# Side-chain chemistry in a minibinder for a Spartinivicinus substrate-binding protein

A surface that mixes hydrocarbon with charge poses a chemical problem: a binder must cover the nonpolar parts without cutting polar groups off from water or a partner. The site on this target, a transporter substrate-binding domain-containing protein from Spartinivicinus, combined aliphatic side chains, strand backbone and acidic residues.

Target sequence: MYRVIWILAVIIASSSTGAELTLSIAQITGEDPLTVLSKKILRSAYKSIGVKVKFIKLPGERALALTNQGVIDGELFRKGGLANQYPNLIQVPYSYIGSSSVVFVKSKIFQVEGWESLRPYRIAVMVGYKVAEQNTKGFKVSFVDTPEQGFQMLAIDRVDIVIAPPVIGQSYVDRLGLKGIQMLLPPLQEAAMYHYLHKKHKTLLPKISAALQNMVENDSD

Starting binder sequence: MEEEVSKMLIDFYEFNAKQKKLVKKGKTTKEEFKKKGEKLLKEYKKEVPLKYYLTFVSVHKFSLR

The predicted pose of the binder on its target:
Amino acid sequence: MYRVIWILAVIIASSSTGAELTLSIAQITGEDPLTVLSKKILRSAYKSIGVKVKFIKLPGERALALTNQGVIDGELFRKGGLANQYPNLIQVPYSYIGSSSVVFVKSKIFQVEGWESLRPYRIAVMVGYKVAEQNTKGFKVSFVDTPEQGFQMLAIDRVDIVIAPPVIGQSYVDRLGLKGIQMLLPPLQEAAMYHYLHKKHKTLLPKISAALQNMVENDSD
Amino acid sequence: MEEEVSKMLIDFYEFNAKQKKLVKKGKTTKEEFKKKGEKLLKEYKKEVPLKYYLTFVSVHKFSLR
């Protein structure tokens, strides 16, 4: 008597040994409200695709170097276009947060009406602040290596304007004990900020981009 | 102070995200969304230091894109 052997392919593939993915994400800023918000958004987006994240505070240039080496898995947010200088970074294409550039003045208060309204004034521009460099071509620019140098020049009327993000610029004014320096409204520009990953994670890119889009457009519930 | 501002910023981000959804569904307009956001920004201007207020402005402007 032949017995037919039924092969029950019980696919209880208990992948209990499957690695839980946790990404190390650099933050170059402290616990200011924008950074707190950004971390909440990014953590929630990764959670929705089954990925955990942890945030590591690092100095800006070190964060980029370590992420480009693959020691750190990504960056919380940076301006667009860094892949040109850091070839192992991939920009997650959906921008999920914005930041602004503002005018700091001391003696010459005026109505800010975009970048062209700055043309009459002497401007300190930080080397590597690409947005300010591009928008002040042909203006009266003094290039500085640090925001501290720029604000010190402003304090002694060697320039009329420093351009910086609001929280960052004000922190230098406060730390240096500078008097009579104020921000002008409105901001010059809003910049889109992007999450970055090391290219070893490129297969996550479509998933995290879609997850961020759902968080920003709020239809995932 | 910063913790309270962070909570307010999260709430404002959620307001902007909800309004963007309603615009996409045709249940409000981008202009009505902009007006509501500007009204809330006037209240935030009274409640938070300028350096944080500009972050609220950035969140609203970014969401209008």
């Amino acid at each position: 008597m032949y017995r037919v052997i039924w092969i029950l392919a019980v696919i209880i593939a208990s992948s209990s040994t499957g690695a839980e993915l946790t990404l190390s994400i650099a933050q170059i800023t402290g616990e200011d409200p924008l950074t707190v918000l950004s971390k909440k958004i990014l953590r929630s987006a990764y959670k929705s695709i089954g990925v955990k994240v942890k945030f590591i505070k690092l100095p800006g240039e070190r964060a980029l170097a370590l992420t480009n080496q693959g020691v750190i898995d990504g960056e919380l947010f940076r301006k667009g276009g860094l892949a040109n200088q850091y070839p192992n970074l991939i920009q997650v294409p959906y921008s999920y947060i914005g930041s602004s550039s503002v005018v700091f003045v001391k003696s010459k208060i005026f109505q800010v009406e975009g970048w062209e309204s700055l043309r009459p004034y002497r401007i300190a521009v930080m080397v590597g602040y690409k947005v300010a460099e591009q928008n002040t071509k042909g203006f009266k620019v003094s290039f500085v290596d640090t925001p501290e140098q720029g604000f010190q020049m402003l304090a002694i009327d060697r320039v009329d304007i420093v351009i910086a993000p609001p929280v960052i610029g004000q922190s230098y004014v406060d730390r240096l004990g500078l008097k009579g320096i104020q921000m002008l409204l409105p901001p010059l520009q809003e910049a889109a900020m992007y999450h970055y990953l090391h290219k070893k994670h490129k297969t996550l890119l479509p998933k995290i981009s879609a997850a961020l889009q759902n968080m920003v457009e709020n239809d995932s519930d | 102070m910063e913790e309270e501002v962070s909570k307010m910023l999260i709430d404002f981000y959620e307001f902007n995200a909800k309004q963007k959804k309603l615009v996409k569904k045709g249940k409000t307009t981008k202009e009505e969304f902009k007006k509501k956001g500007e009204k809330l920004l006037k209240e935030y201007k009274k409640e938070v230091p300028l350096k944080y207020y500009l972050t609220f402005v950035s969140v609203h402007k970014f969401s209008l894109r």

The 65-residue binder met the target mainly through its first and third helices. Each design was made from the running best and compared with it. All structures and outcomes described here were predicted, and none was measured.

## Design 1: L9K and L50I

According to the prediction, the L9K/L50I variant bound far worse than the starting design, which remained the running best. In helix 1, L9 had rested against target P33 and L37; in helix 3, L50 had met target M183. The binder now took a different pose, with K9 forming a salt bridge to target E190 and I50 lying against target L37. A charge was plausibly unwelcome on the nonpolar patch, although the two mutations could not be separated.

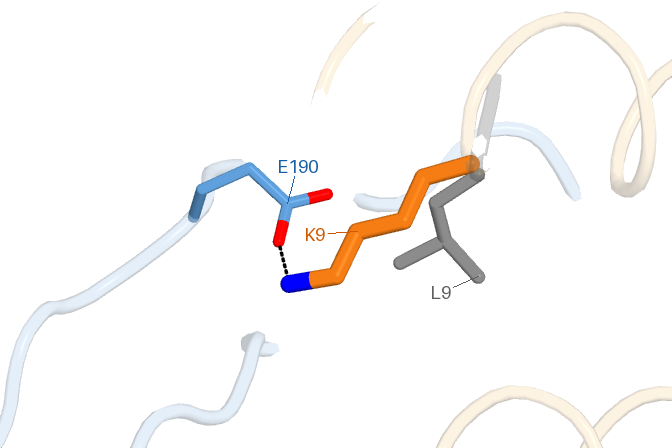
L9K near target E190, with the old binder laid onto the new pose; in all close-ups the old side chain is gray, the new one orange and target residues blue. Each close-up shows one of several predicted models, with close polar atoms joined by dashes; the text counts only contacts that most of the models share.

## Design 2: S63F

S63F appeared to boost predicted binding, and this design became the running best. The small serine in helix 3 had made no lasting contact, whereas phenylalanine reached target V216. Covering that valine with a large nonpolar ring probably accounted for the gain. Elsewhere, binder K21 gained a hydrogen bond to the backbone of target N218, binder S58 met target S99, and binder K20 lost its packing with target E217.

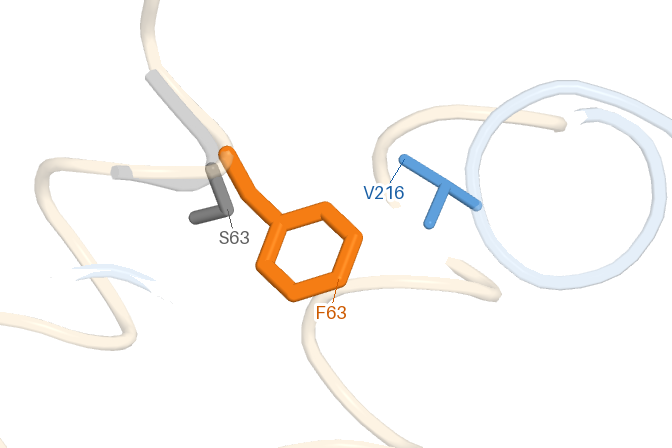
S63F beside target V216.

## Design 3: L50F

With L50F, modelled affinity was maintained, and leucine was kept. Leucine had touched target M183, while phenylalanine lay against target L185. One hydrophobic contact seemed to have been traded for another of similar value.

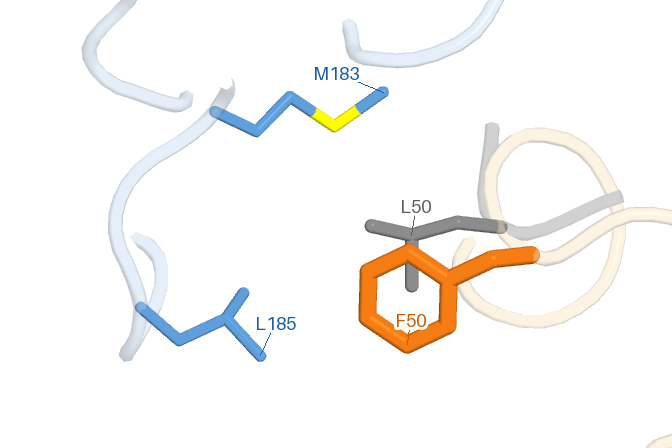
L50F with target M183 and L185.

## Design 4: F63N

The F63N variant's affinity was estimated to be lower than that of the running best, so F63 stayed. Asparagine only grazed target V216, which the ring had covered. Like the original serine, it was apparently too short and polar to pack well against valine.

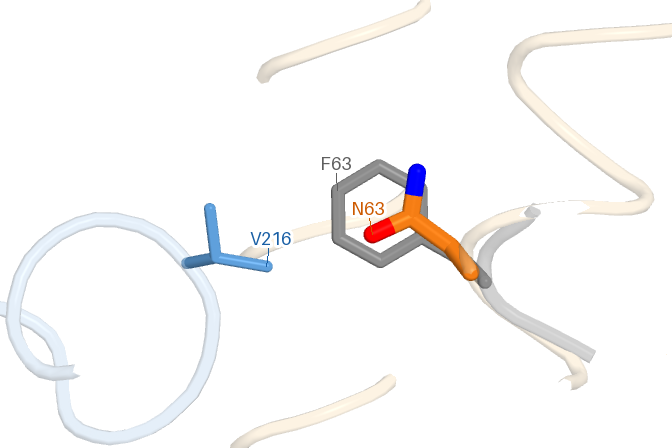
F63N beside target V216.

## Design 5: K20Q and Y52P

The K20Q/Y52P variant was predicted to bind far worse than the running best and was set aside. Position 20, in helix 1, made only glancing contact before and after. In helix 3, Y52 had spanned target P33 and V167, but proline reached only V167. Several other contacts disappeared, including the salt bridge from binder K51 to target D174. Proline lacks a backbone NH and can distort a helix, making it the likelier cause, though it was not tested alone.

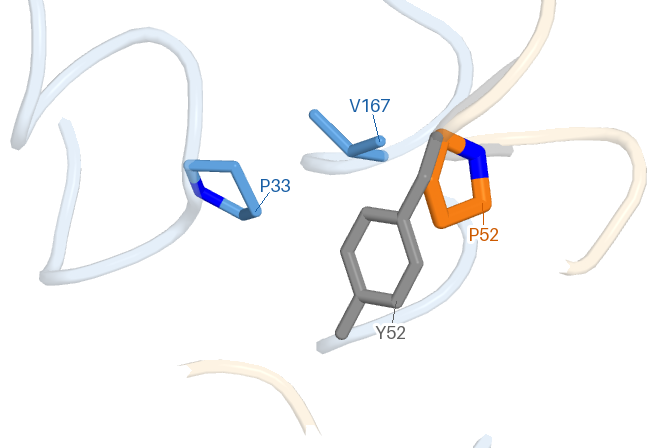
Y52P with target P33 and V167.

## Design 6: K61L

K61L appeared neutral in the model and was not carried forward. Both side chains, projecting from helix 3, packed against target E190. Lysine had formed no salt bridge there, so its hydrocarbon stem may have supplied a contact that leucine could match.

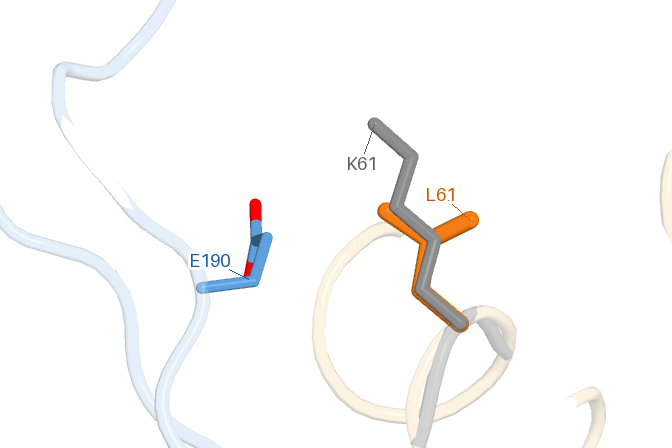
K61L beside target E190.

## Design 7: S6Y and K24L

After S6Y and K24L, both in helix 1, computed affinity worsened, and neither was kept. Tyrosine extended the contact at position 6 from target P33 to V36 and L37, but binder I10 lost its hold on target K40. K24 had brushed target E217 and N218, whereas leucine made no stable contact. The ring may have crowded the helix, or the lost positive charge may have mattered near the acidic surface.

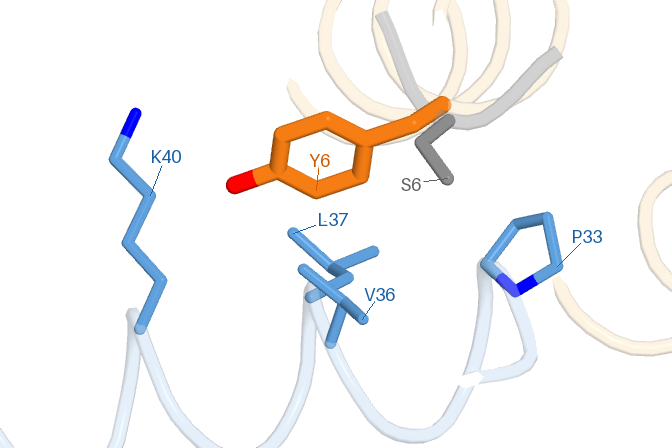
S6Y with target P33, V36, L37 and K40.

## Design 8: E2Q

The E2Q variant's affinity was estimated to be close to that of the running best, and E2 was retained. At the start of helix 1, glutamine preserved the packing on target P33 and added a hydrogen bond to the backbone of target E31. Binder K21 meanwhile lost its bond to target N218. The new bond may have been worth little because water offers similar partners.

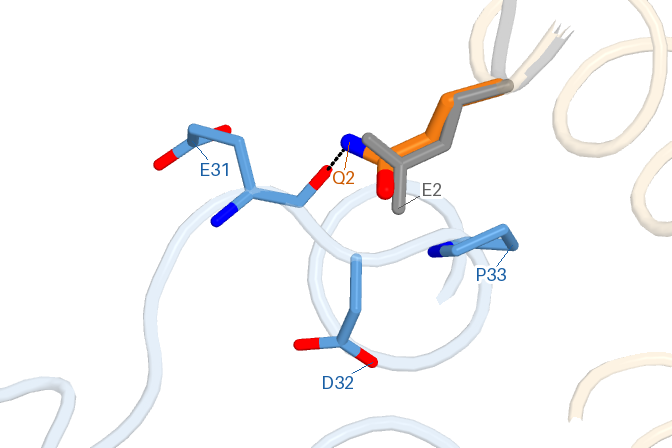
E2Q with target E31, D32 and P33.

## Design 9: T55N and F62H

According to the prediction, the T55N/F62H variant bound better than the running best, which it replaced. Both mutations lay in helix 3. T55 had packed against target L34, while asparagine only skimmed target P33, L34, P166 and V167. F62 had lain along the target strand region from S95 to G98; histidine gave up G98 but used its polar ring to hydrogen-bond with the S95 backbone.

Helix 1 also gained contacts: L9 with target L34, Y13 with target V216, and a salt bridge from K20 to target E217. The pair may have let the binder settle more closely, but this comparison could credit neither mutation alone.

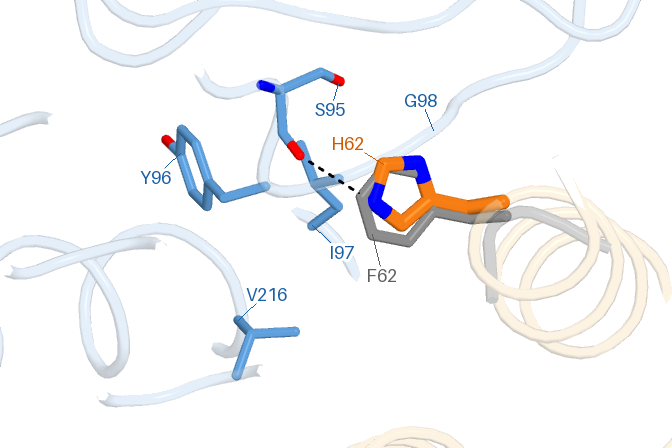
F62H with target S95, Y96, I97, G98 and V216.

## Design 10: K20E and K21R

Together, K20E and K21R appeared to leave predicted binding unchanged, and both lysines stayed. Reversing the charge at position 20 removed the salt bridge to target E217 and left faint contacts with target Y94 and V216. Its helix 1 neighbor, now arginine, moved its backbone hydrogen bond from target N218 to V216 and formed a salt bridge with target D219. Either the changes offset each other or these ion pairs contributed little.

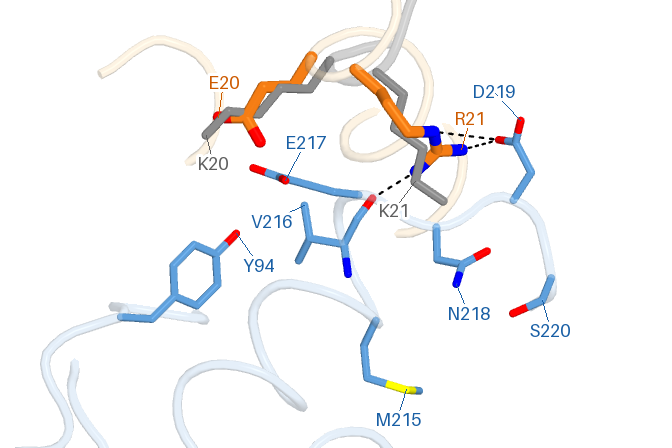
K20E and K21R with target Y94 and M215 through S220.

## Design 11: H62F

On the reversion H62F, modelled affinity held steady, and the running best kept histidine. Phenylalanine lost the hydrogen bond to target S95 and regained contact with target G98, while the Y13 and K20 contacts gained in design 9 disappeared. Either ring therefore seemed to suit the strand. Since N55 was still present, the earlier gain probably owed more to T55N, although its faint contacts did not explain why.

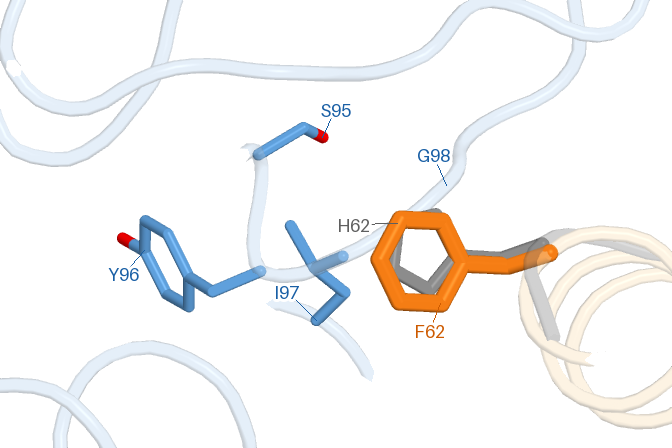
H62F with target S95, Y96, I97 and G98.

## Design 12: L9E and R65K

The L9E/R65K variant's affinity was estimated to be far lower than that of the running best, and it was dropped. L9 had covered target P33, L34 and L37; glutamate kept P33 and hydrogen-bonded to the L34 backbone, but lost L37. In the binder's terminal loop, R65 had bonded to the backbone of target E190 and packed against A192, whereas lysine merely brushed A192. As in design 1, a charge on the nonpolar patch was a plausible cause, but the second mutation could also have contributed.

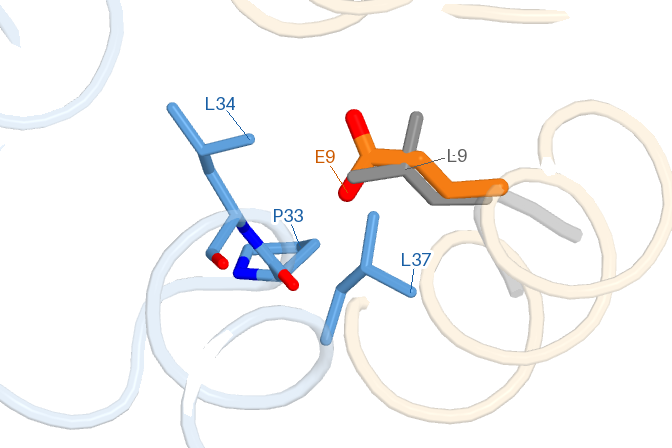
L9E with target P33, L34 and L37.

## Design 13: Y52I

Y52I was predicted to bind worse than the running best, so tyrosine remained. Isoleucine kept the contact with target P33 but lost V167, and binder K20 and K21 lost their bonds to target E217 and N218. Proline had likewise reached only one of the two nonpolar residues, suggesting that tyrosine's value lay in spanning both.

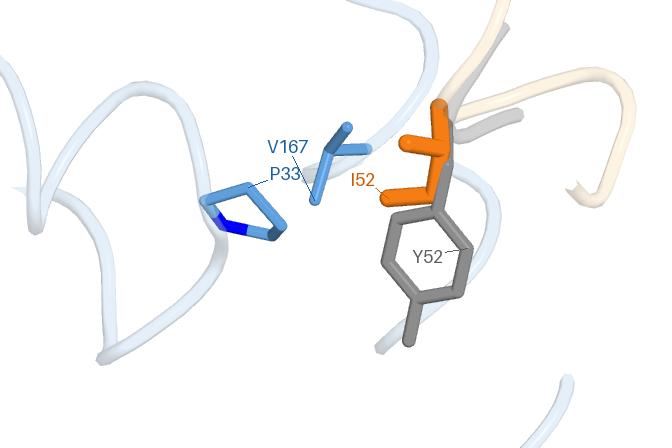
Y52I with target P33 and V167.

## Design 14: K21R

Alone, K21R appeared neutral in the prediction and was not adopted. Arginine again hydrogen-bonded to the backbone of target V216 in place of N218, and this time formed a salt bridge with target D221. The added ion pair brought no evident benefit, which implied that K20E had also cost little in design 10.

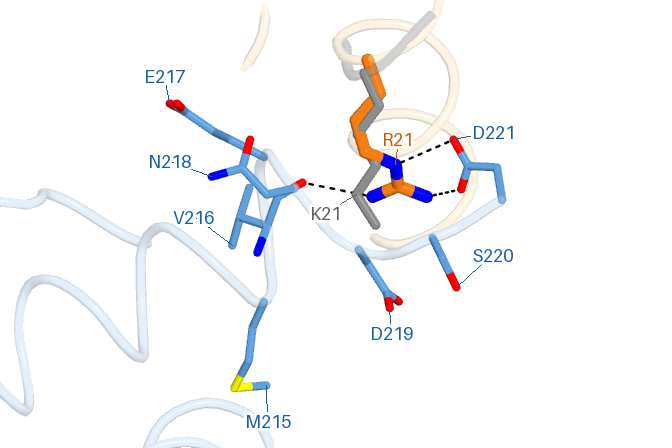
K21R with target M215 through D221.

## Design 15: K25R

With K25R in helix 1, computed affinity stayed about the same, and lysine was kept. K25 had formed a salt bridge with target D219, but arginine found no consistent partner, and binder K20 also lost its bridge to target E217. These interactions again seemed dispensable, perhaps because water competed for the charges.

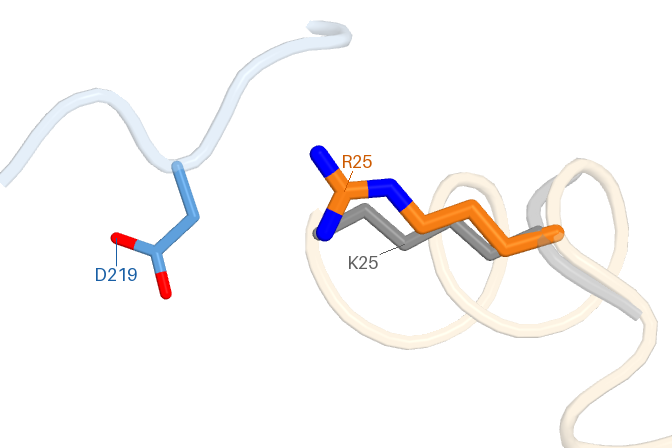
K25R beside target D219.

## The final design: T55N, F62H and S63F

The overall best was design 9, which carried S63F from design 2 along with T55N and F62H. It was predicted to bind far better than the starting design, with a confidently modelled interface.

Final binder sequence: MEEEVSKMLIDFYEFNAKQKKLVKKGKTTKEEFKKKGEKLLKEYKKEVPLKYYLNFVSVHKHFLR

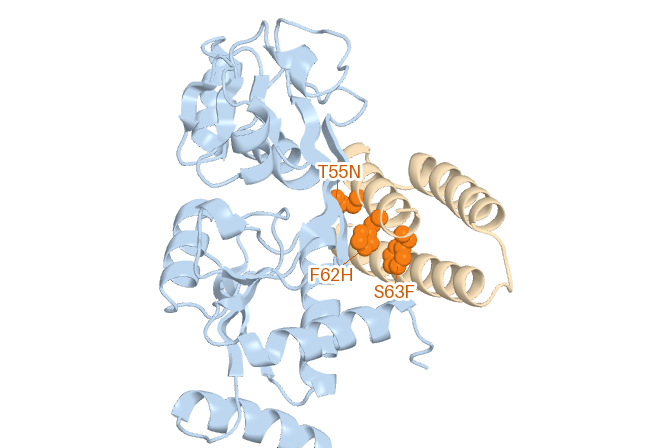
The final complex, with the target in pale blue, the binder in pale orange and the side chains that differ from the start as orange spheres.

## What this target wants from a binder

The predictions favored large aromatic side chains at two binder positions: phenylalanine at 63, against target V216, and tyrosine at 52, across target P33 and V167. They also pointed to leucine at 9, over target P33, L34 and L37, and asparagine at 55, though that evidence came from combined mutations. Histidine or phenylalanine served at 62, and leucine or phenylalanine at 50. Binder I10, Y13, K51, L54 and S58 also lined the modelled interface but were never varied.

The predictions argued against small polar residues at 63 and isoleucine at 52. Paired mutations gave reason to avoid charge at 9 and proline at 52, and to be cautious about tyrosine at 6 or replacing K24 or R65. Positions 2, 20, 21, 25 and 61 tolerated substitution. Overall, the predictions favored well-fitted nonpolar packing over additional hydrogen bonds or salt bridges at the edge of the site.